Engineer: How does a small protein grip a helical surface where greasy side chains lie among lysines and arginine? Covering the former can be favorable, but burying a charge without a partner is costly. The site belongs to a GNAT family N-acetyltransferase from Enterobacteriaceae.

The target sequence is: MVRVCIDKKGNVITDISLGVGDFEDCCSVAEEKYNQALCSDFVSVVAVVNDDNEKIGFCSFIIESTEDAVIYQIDYVWVKQSERGQGLSKLMIPYVAQELISIYKDLLGKYSFGDICLCDNSVYISDGGAVFGRGVKGFTFNVIK

The starting minibinder, 63 residues long, is: SNGDEVEVLVALPLDERDGNLYVGLVLFVRRPSGEEVIENVLIVIDPDGEITVEYRFESPPDN

The two are predicted to dock like this:
């Protein structure tokens, strides 16, 4: 589980903690999804902020592991409407892939001779979410293959 | 791509295996036409420092 904050240039911001209620300026659905993720001890979040540290995008995702599988679900992907067309979701892809790969490698270290399956268990309800999911899958699978 | 102006926004180490470093890149590309795009590229850097492109994610611009 990770909580990562990045700026519009892709720089990791280490002096900001993500928390419930720090997404105050937003429409109801994205704010609800963000707060639900931050309330959970098992939901990972990658967030993008502007120069005023306002959230302008995020991805929430869940990773579960068994002895021979890493199963992941991209829960929600959001970019503020006024910021769309700038590739902000693409900034988040490597960070989601990094966490998946990290957990996959940890599991390999525990089971010396086992095959480990990486399984996308996401339900994509929009074309944008599906595109994001393809990017995450492509990066992750091309590293672990 | 020739004539493109390229800026590396993200260079994120993803794995190191058998001396090979796997790096996830996010590139800002300005084409000679003035078109601006974001590209996601996976590169591998071998022990001799040679770089290969392992995967390129091509998608429409974000909404």
């Amino acid at each position: 589980m990770v909580r990562v904050c990045i700026d519009k240039k892709g720089n990791v911001i280490t002096d900001i903690s993500l928390g419930v209620g720090d997404f105050e300026d937003c429409c109801s659905v994205a704010e609800e999804k963000y707060n639900q993720a931050l309330c959970s001890d098992f939901v990972s979040v990658v967030a993008v902020v502007n120069d005023d540290n306002e959230k302008i995008g995020f991805c929430s995702f869940i990773i579960e592991s068994t002895e021979d599988a890493v199963i992941y679900q991209i829960d929600y992907v959001w970019v503020k409407q006024s910021e769309r067309g700038q590739g902000l979701s693409k900034l988040m892809i490597p960070y989601v892939a990094q966490e998946l790969i990290s957990i996959y490698k940890d599991l390999l270290g525990k089971y010396s001779f086992g095959d480990i399956c990486l399984c996308d268990n996401s339900v994509y309800i929009s074309d944008g979410g599906a595109v994001f999911g393809r990017g995450v899958k492509g990066f992750t699978f091309n590293v672990i293959k | 791509s020739n004539g493109d102006e390229v800026e590396v926004l993200v260079a994120l180490p993803l794995d190191e295996r058998d001396g090979n470093l796997y790096v996830g890149l996010v590139l800002f590309v300005r084409r000679p036409s003035g078109e601006e795009v974001i590209e996601n590229v996976l590169i591998v850097i071998d022990p001799d420092g040679e770089i290969t492109v392992e995967y390129r994610f091509e998608s429409p611009p974000d909404n």

Analyst: All structures and effects on binding here are computed predictions, not measurements. Mutated residues are always the binder's, and the partners they touch are the target's. Each mutant is compared with the baseline, the best design so far.

Engineer: What does p.Leu9Glu do in strand 1, where leucine rests against target Lys9?

Analyst: Predicted binding is essentially unchanged, so the baseline stays. Glutamate still touches Lys9 but forms no salt bridge, which may be why the opposite charge adds nothing.

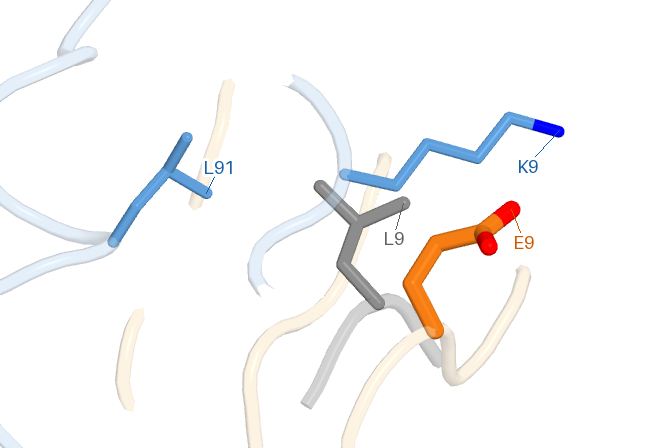
Binder p.Leu9Glu beside target Lys9 and Leu91, with the old side chain gray, the new one orange and target residues blue. Throughout, dashed lines are the polar contacts of just the one model drawn; only those that persist from model to model count as bonds in the text.

Engineer: And p.Leu14Met + p.Tyr55Gln + p.Asp62Glu? Leu14 contacts Gln98, Ile101 and Val143; Tyr55 in strand 4 covers Gly138, Phe139 and Asn142; loop residue Asp62 grazes Gly85 and Gly87.

Analyst: This is a poorer predicted binder. Met14 adds Ala97, but Gln55 keeps only Asn142. Losing the aromatic cover is a plausible cause, though no mutation is isolated.

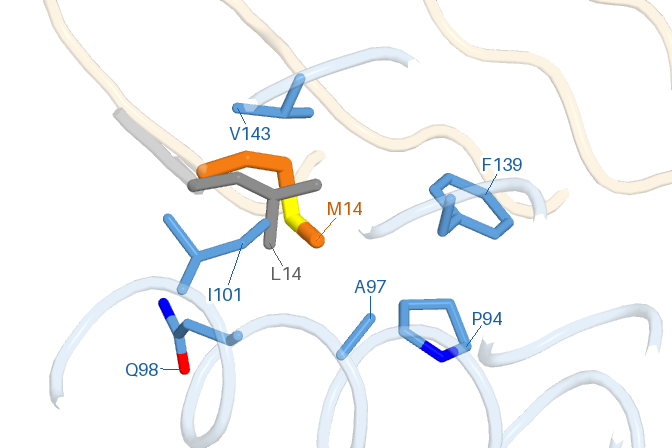
Binder p.Leu14Met with target Ala97, Gln98, Ile101 and Val143.

Engineer: What about p.Leu9Ile + p.Leu12Met + p.Asp15Asn in strand 1? Leu9 meets Lys9, Leu12 lies on Pro94, Tyr95 and Gln98, and Asp15 touches Ile101 and Val143 while salt-bridging Lys105.

Analyst: Predicted binding is reduced. Met12 keeps its partners, Ile9 only skims the target, and Asn15 trades the salt bridge for hydrogen bonds to Lys105 and the Val143 backbone. Looser packing or the lost charge pair may contribute.

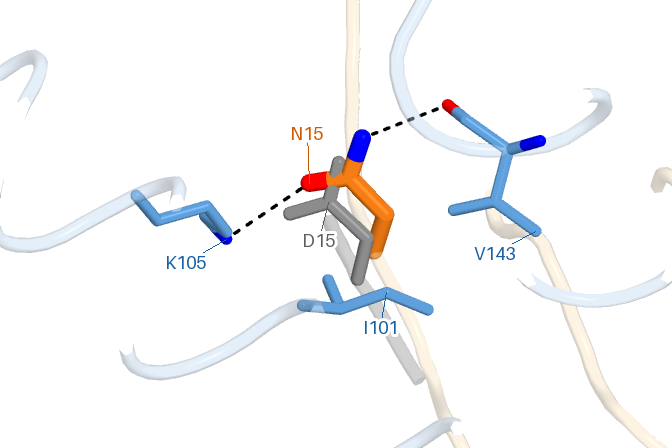
Binder p.Asp15Asn with target Ile101, Lys105 and Val143.

Engineer: How does p.Ile38Trp + p.Leu42Glu + p.Asp62Ser fare? In strand 3, Ile38 contacts Gly87 and Lys90, and Leu42 contacts Asn142 and Val143. Asp62 is peripheral.

Analyst: It is predicted to impair binding severely, and the binder cannot be placed reliably. Tryptophan's bulk or a charge against nonpolar Val143 could be responsible.

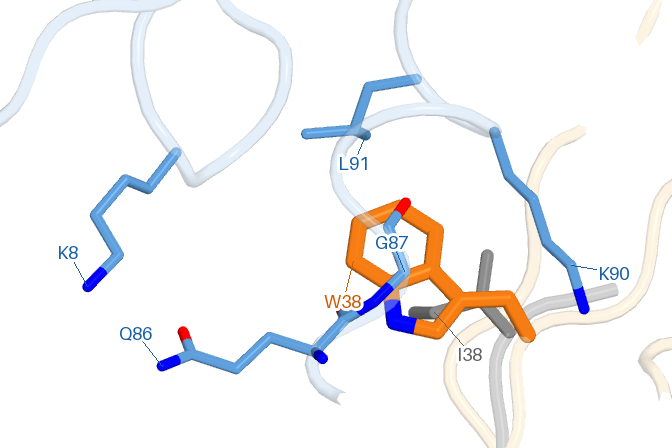
Binder p.Ile38Trp, overlaid on the baseline pose, with target Gly87, Lys90 and Leu91.

Engineer: Take p.Leu12Tyr + p.Leu14Phe + p.Asn40Arg. Both leucines touch target Gln98 and its neighbors, while Asn40 in strand 3 meets Phe139 and hydrogen-bonds to the Lys90 backbone.

Analyst: Predicted binding is greatly reduced, with no trustworthy arrangement of the complex. All three side chains grow, so crowding is a reasonable guess.

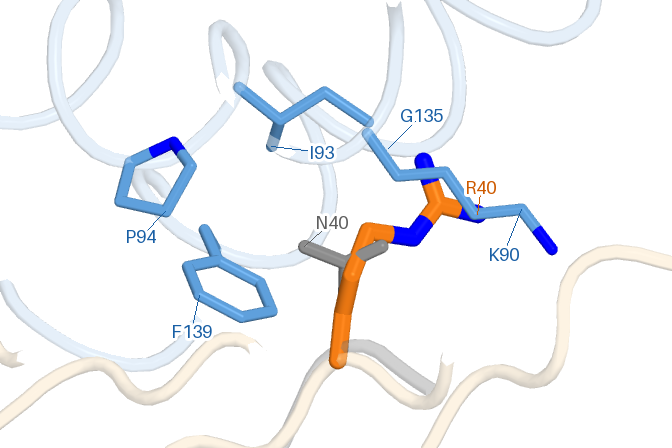
Binder p.Asn40Arg, overlaid on the baseline pose, with target Lys90, Pro94 and Phe139.

Engineer: What of p.Glu16Pro? This strand 1 glutamate only brushes Lys105.

Analyst: The mutant is a much poorer predicted binder. On either side, binder Asp15 loses packing against Lys105 and Val143, and binder Arg17 loses its hydrogen bond to the Val143 backbone. Proline restricts the backbone and lacks an amide hydrogen, so it probably distorts the strand.

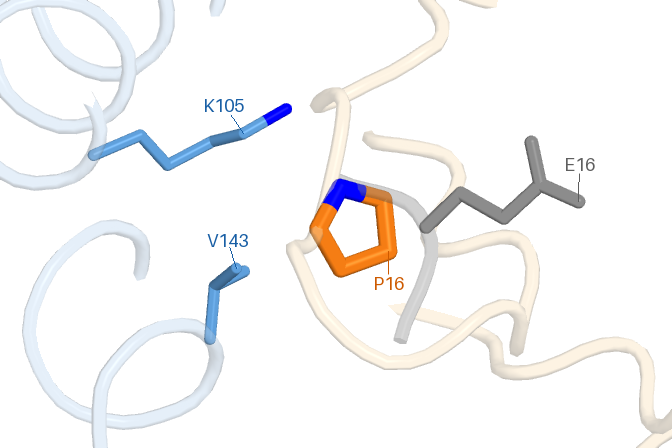
Binder p.Glu16Pro with target Lys105 and Val143.

Engineer: And p.Phe57Glu in strand 4, where the ring lies against Ile93, Val131, Arg134 and Gly135?

Analyst: It is predicted to improve binding and becomes the baseline. Glu57 merely grazes Arg134, but binder Val10 moves onto Leu91 and Pro94, and binder Leu14 gains Phe139. Removing the ring may let the sheet settle differently, and an acid may suit the nearby arginine.

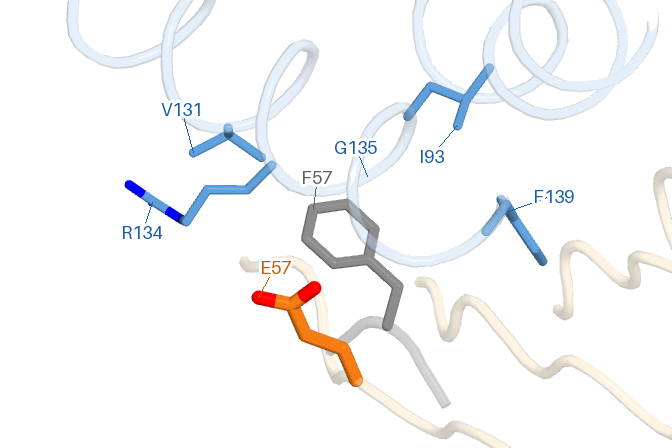
Binder p.Phe57Glu with target Ile93, Val131, Arg134 and Gly135.

Engineer: What follows from p.Leu9Lys + p.Leu42Tyr + p.Pro60Arg? Leu9 now touches Leu91, Leu42 sits on Phe139, Asn142 and Val143, and the loop backbone at Pro60 hydrogen-bonds to Lys90.

Analyst: Predicted binding is reduced. Those contacts persist, and the new lysine adds a hydrogen bond to the target's Lys8 backbone, so the contacts don't explain the result.

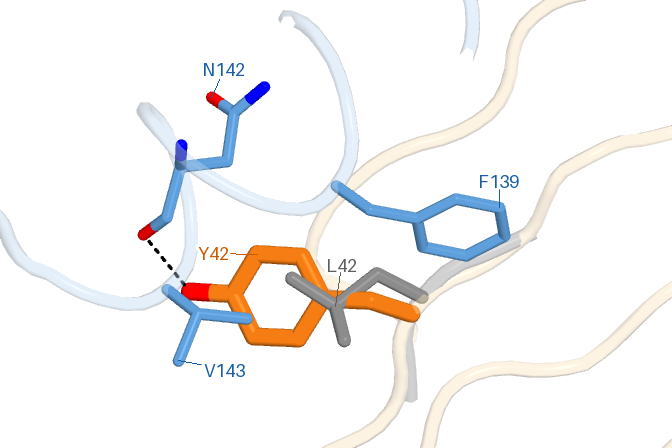
Binder p.Leu42Tyr with target Phe139, Asn142 and Val143.

Engineer: Consider p.Leu12Met + p.Leu25Met + p.Glu54Asp. Leu12 covers Pro94, Tyr95 and Gln98, Leu25 in strand 2 skims Phe139, and Glu54 in strand 4 skims Asn142.

Analyst: Predicted binding is about the same, and the mutations are not kept. Contacts hardly change, suggesting that methionine can stand in for leucine here.

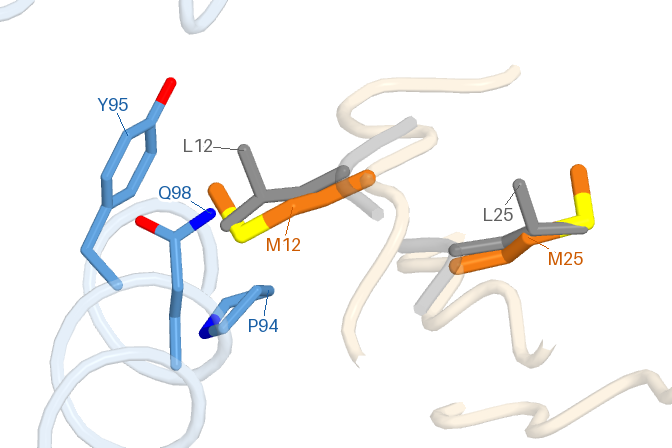
Binder p.Leu12Met + p.Leu25Met with target Pro94, Tyr95 and Gln98.

Engineer: How about p.Asp15Leu + p.Arg17Glu + p.Glu57Asp? Asp15 pairs with Lys105, Arg17 in strand 1 bonds to the Val143 backbone, and Glu57 just reaches Arg134.

Analyst: This is a better predicted binder, and all three are carried forward. Leu15 lies against Ile101, Lys105 and Val143, Glu17 takes over the Lys105 salt bridge, and Asp57 forms one with Arg134. The set seems to match nonpolar surface with leucine while satisfying both charges, though individual credit is unknown.

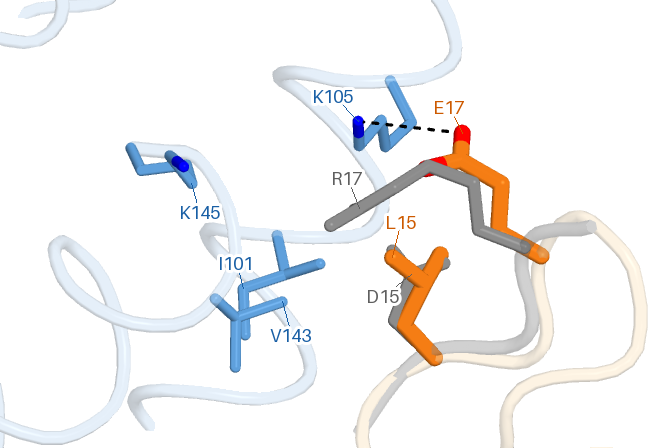
Binder p.Asp15Leu + p.Arg17Glu with target Ile101, Lys105, Val143 and Lys145.

Engineer: What does p.Leu42Ala do to the position facing Phe139, Asn142 and Val143?

Analyst: It is predicted to impair binding sharply, leaving no dependable placement. A methyl group is probably too short to cover this patch.

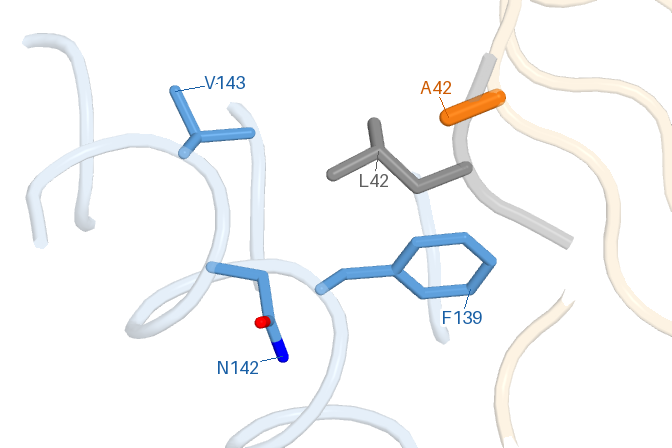
Binder p.Leu42Ala, overlaid on the baseline pose, with target Phe139, Asn142 and Val143.

Engineer: And p.Leu15Met + p.Glu17Asp + p.Asp57Asn? Leu15 touches Ile101, Lys105 and Val143, while the acids pair with Lys105 and Arg134.

Analyst: Predicted binding is greatly reduced. Met15 retains its partners, but both salt bridges vanish, which likely matters. Asp17 may be too short to reach, and Asn57 has no charge.

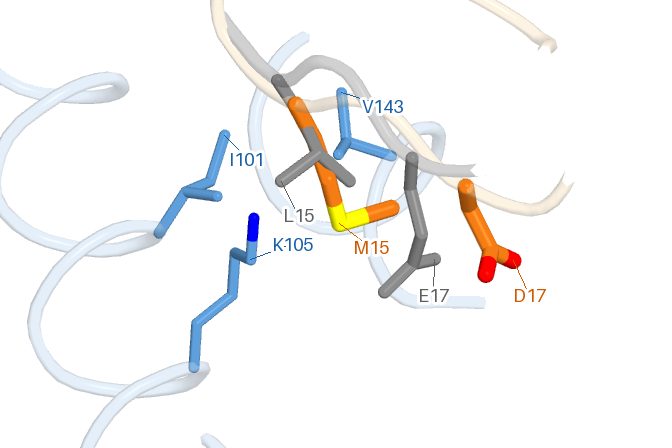
Binder p.Leu15Met + p.Glu17Asp with target Ile101, Lys105 and Val143.

Engineer: What about p.Leu12Gln + p.Ile38Leu + p.Tyr55Arg? The old residues cover the patches around target Pro94, Lys90 and Phe139, respectively.

Analyst: That gives a far poorer predicted binder whose position is uncertain. Putting polar side chains on two largely nonpolar patches may be the cost, but the changed branching at binder position 38 could also count.

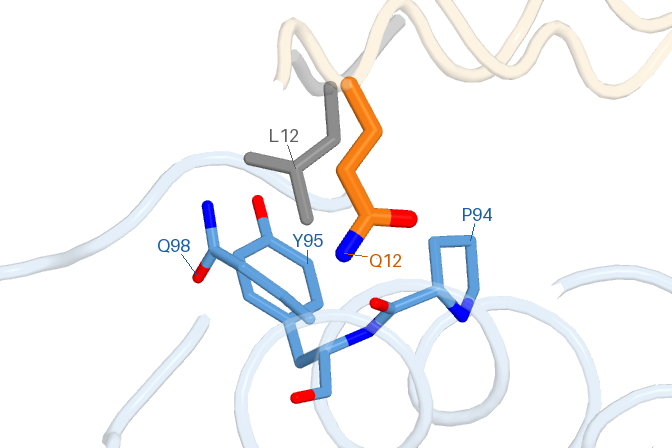
Binder p.Leu12Gln, overlaid on the baseline pose, with target Pro94, Tyr95 and Gln98.

Engineer: How does p.Leu42Tyr fare alone, replacing the leucine on Phe139, Asn142 and Val143?

Analyst: It is predicted to impair binding heavily. Tyrosine keeps those partners and even hydrogen-bonds to the Asn142 backbone. The contacts offer no explanation, though the larger, rigid ring may fit less well.

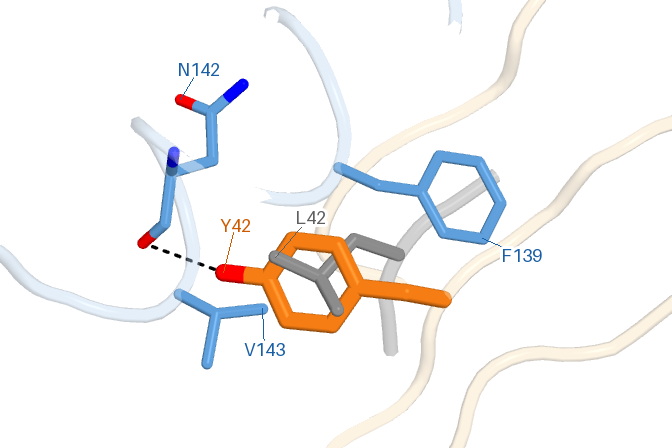
Binder p.Leu42Tyr beside target Phe139, Asn142 and Val143.

Engineer: And p.Leu9Asp, where leucine leans on target Leu91?

Analyst: Predicted binding is much reduced, and no convincing complex emerges. Glutamate is tolerated in the starting design, where this position faces target Lys9. The difference may reflect the greasier neighbor now, or aspartate's poorer fit to a strand.

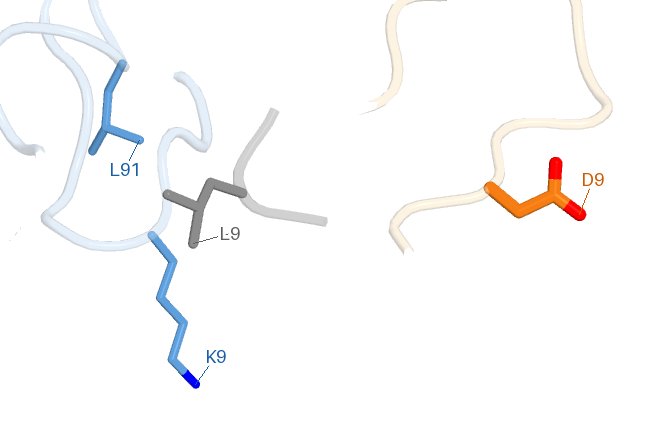
Binder p.Leu9Asp, overlaid on the baseline pose, with target Lys9 and Leu91.

Engineer: Take p.Leu12Gln + p.Pro61Glu + p.Asp62Glu. Leu12 contacts Pro94, Tyr95 and Gln98; in the loop, Pro61 shares a backbone hydrogen bond with Gly87, and Asp62 brushes Gly85.

Analyst: This is a much poorer predicted binder. Gln12 loses Gln98, the loop lets go of Gly87, and binder Asp57 loses its bridge to Arg134. Either the strand or the loop changes could be unseating the binder.

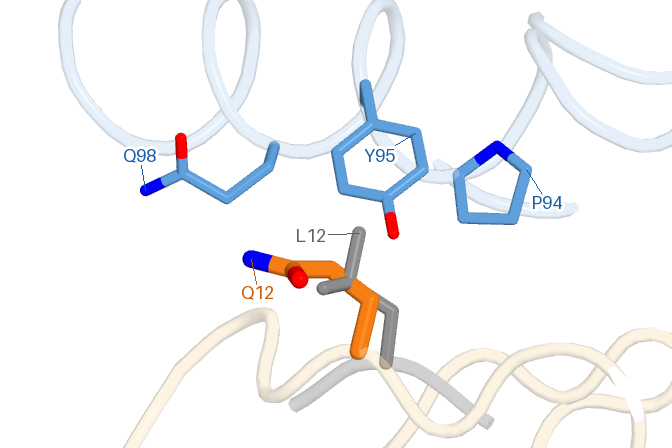
Binder p.Leu12Gln with target Pro94, Tyr95 and Gln98.

Engineer: What happens with p.Leu42Gln, again opposite Phe139, Asn142 and Val143?

Analyst: Predicted binding is steeply reduced. The binder shifts, and Gln42 leaves Phe139 and only grazes the other two. Together with alanine and tyrosine, this suggests the patch needs both leucine's size and its nonpolar character.

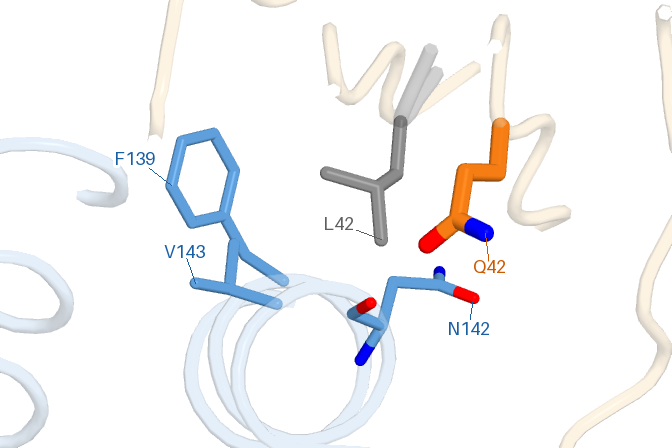
Binder p.Leu42Gln with target Phe139, Asn142 and Val143.

Engineer: Which design is best overall?

Analyst: The one carrying p.Asp15Leu + p.Arg17Glu + p.Phe57Asp. It is a far better predicted binder than the start, with a confidently modelled interface.

Its sequence is: SNGDEVEVLVALPLLEEDGNLYVGLVLFVRRPSGEEVIENVLIVIDPDGEITVEYRDESPPDN

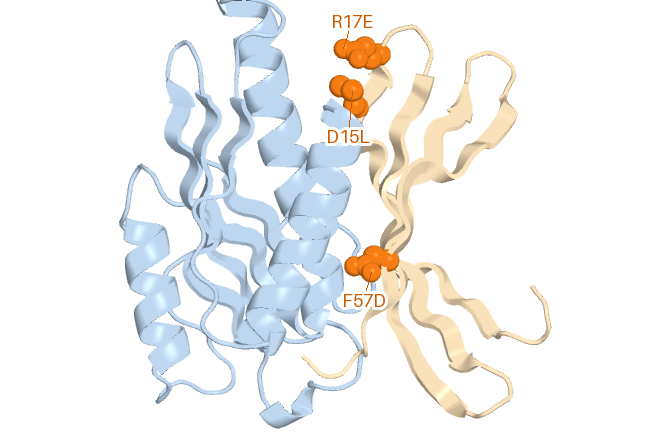
The final complex, with the target pale blue, the binder pale orange and side chains differing from the start as orange spheres.

Engineer: So what does this target want from a binder?

Analyst: The predictions favor a sheet of medium-sized nonpolar side chains, with acids placed to reach the target's basic residues. Binder Leu42, on target Phe139, Asn142 and Val143, has the clearest support. Binder Leu9, Val10, Leu12, Leu14 and Leu15 follow the target helix from Leu91 to Lys105, while binder Ile38, Asn40 and Tyr55 cover the area around Lys90 and Phe139, though evidence for most of these comes from contacts or combined mutations. The favored charge pairs are binder Glu17 with target Lys105 and binder Asp57 with target Arg134, and an acid at 57 is preferred to phenylalanine despite less packing.

On the binder, the predictions argue against small, aromatic or polar replacements at 42, proline at 16 and aspartate at 9. More tentatively, they disfavor polar replacements at 12 and 55, several bulkier side chains at once, and changes that break both salt bridges.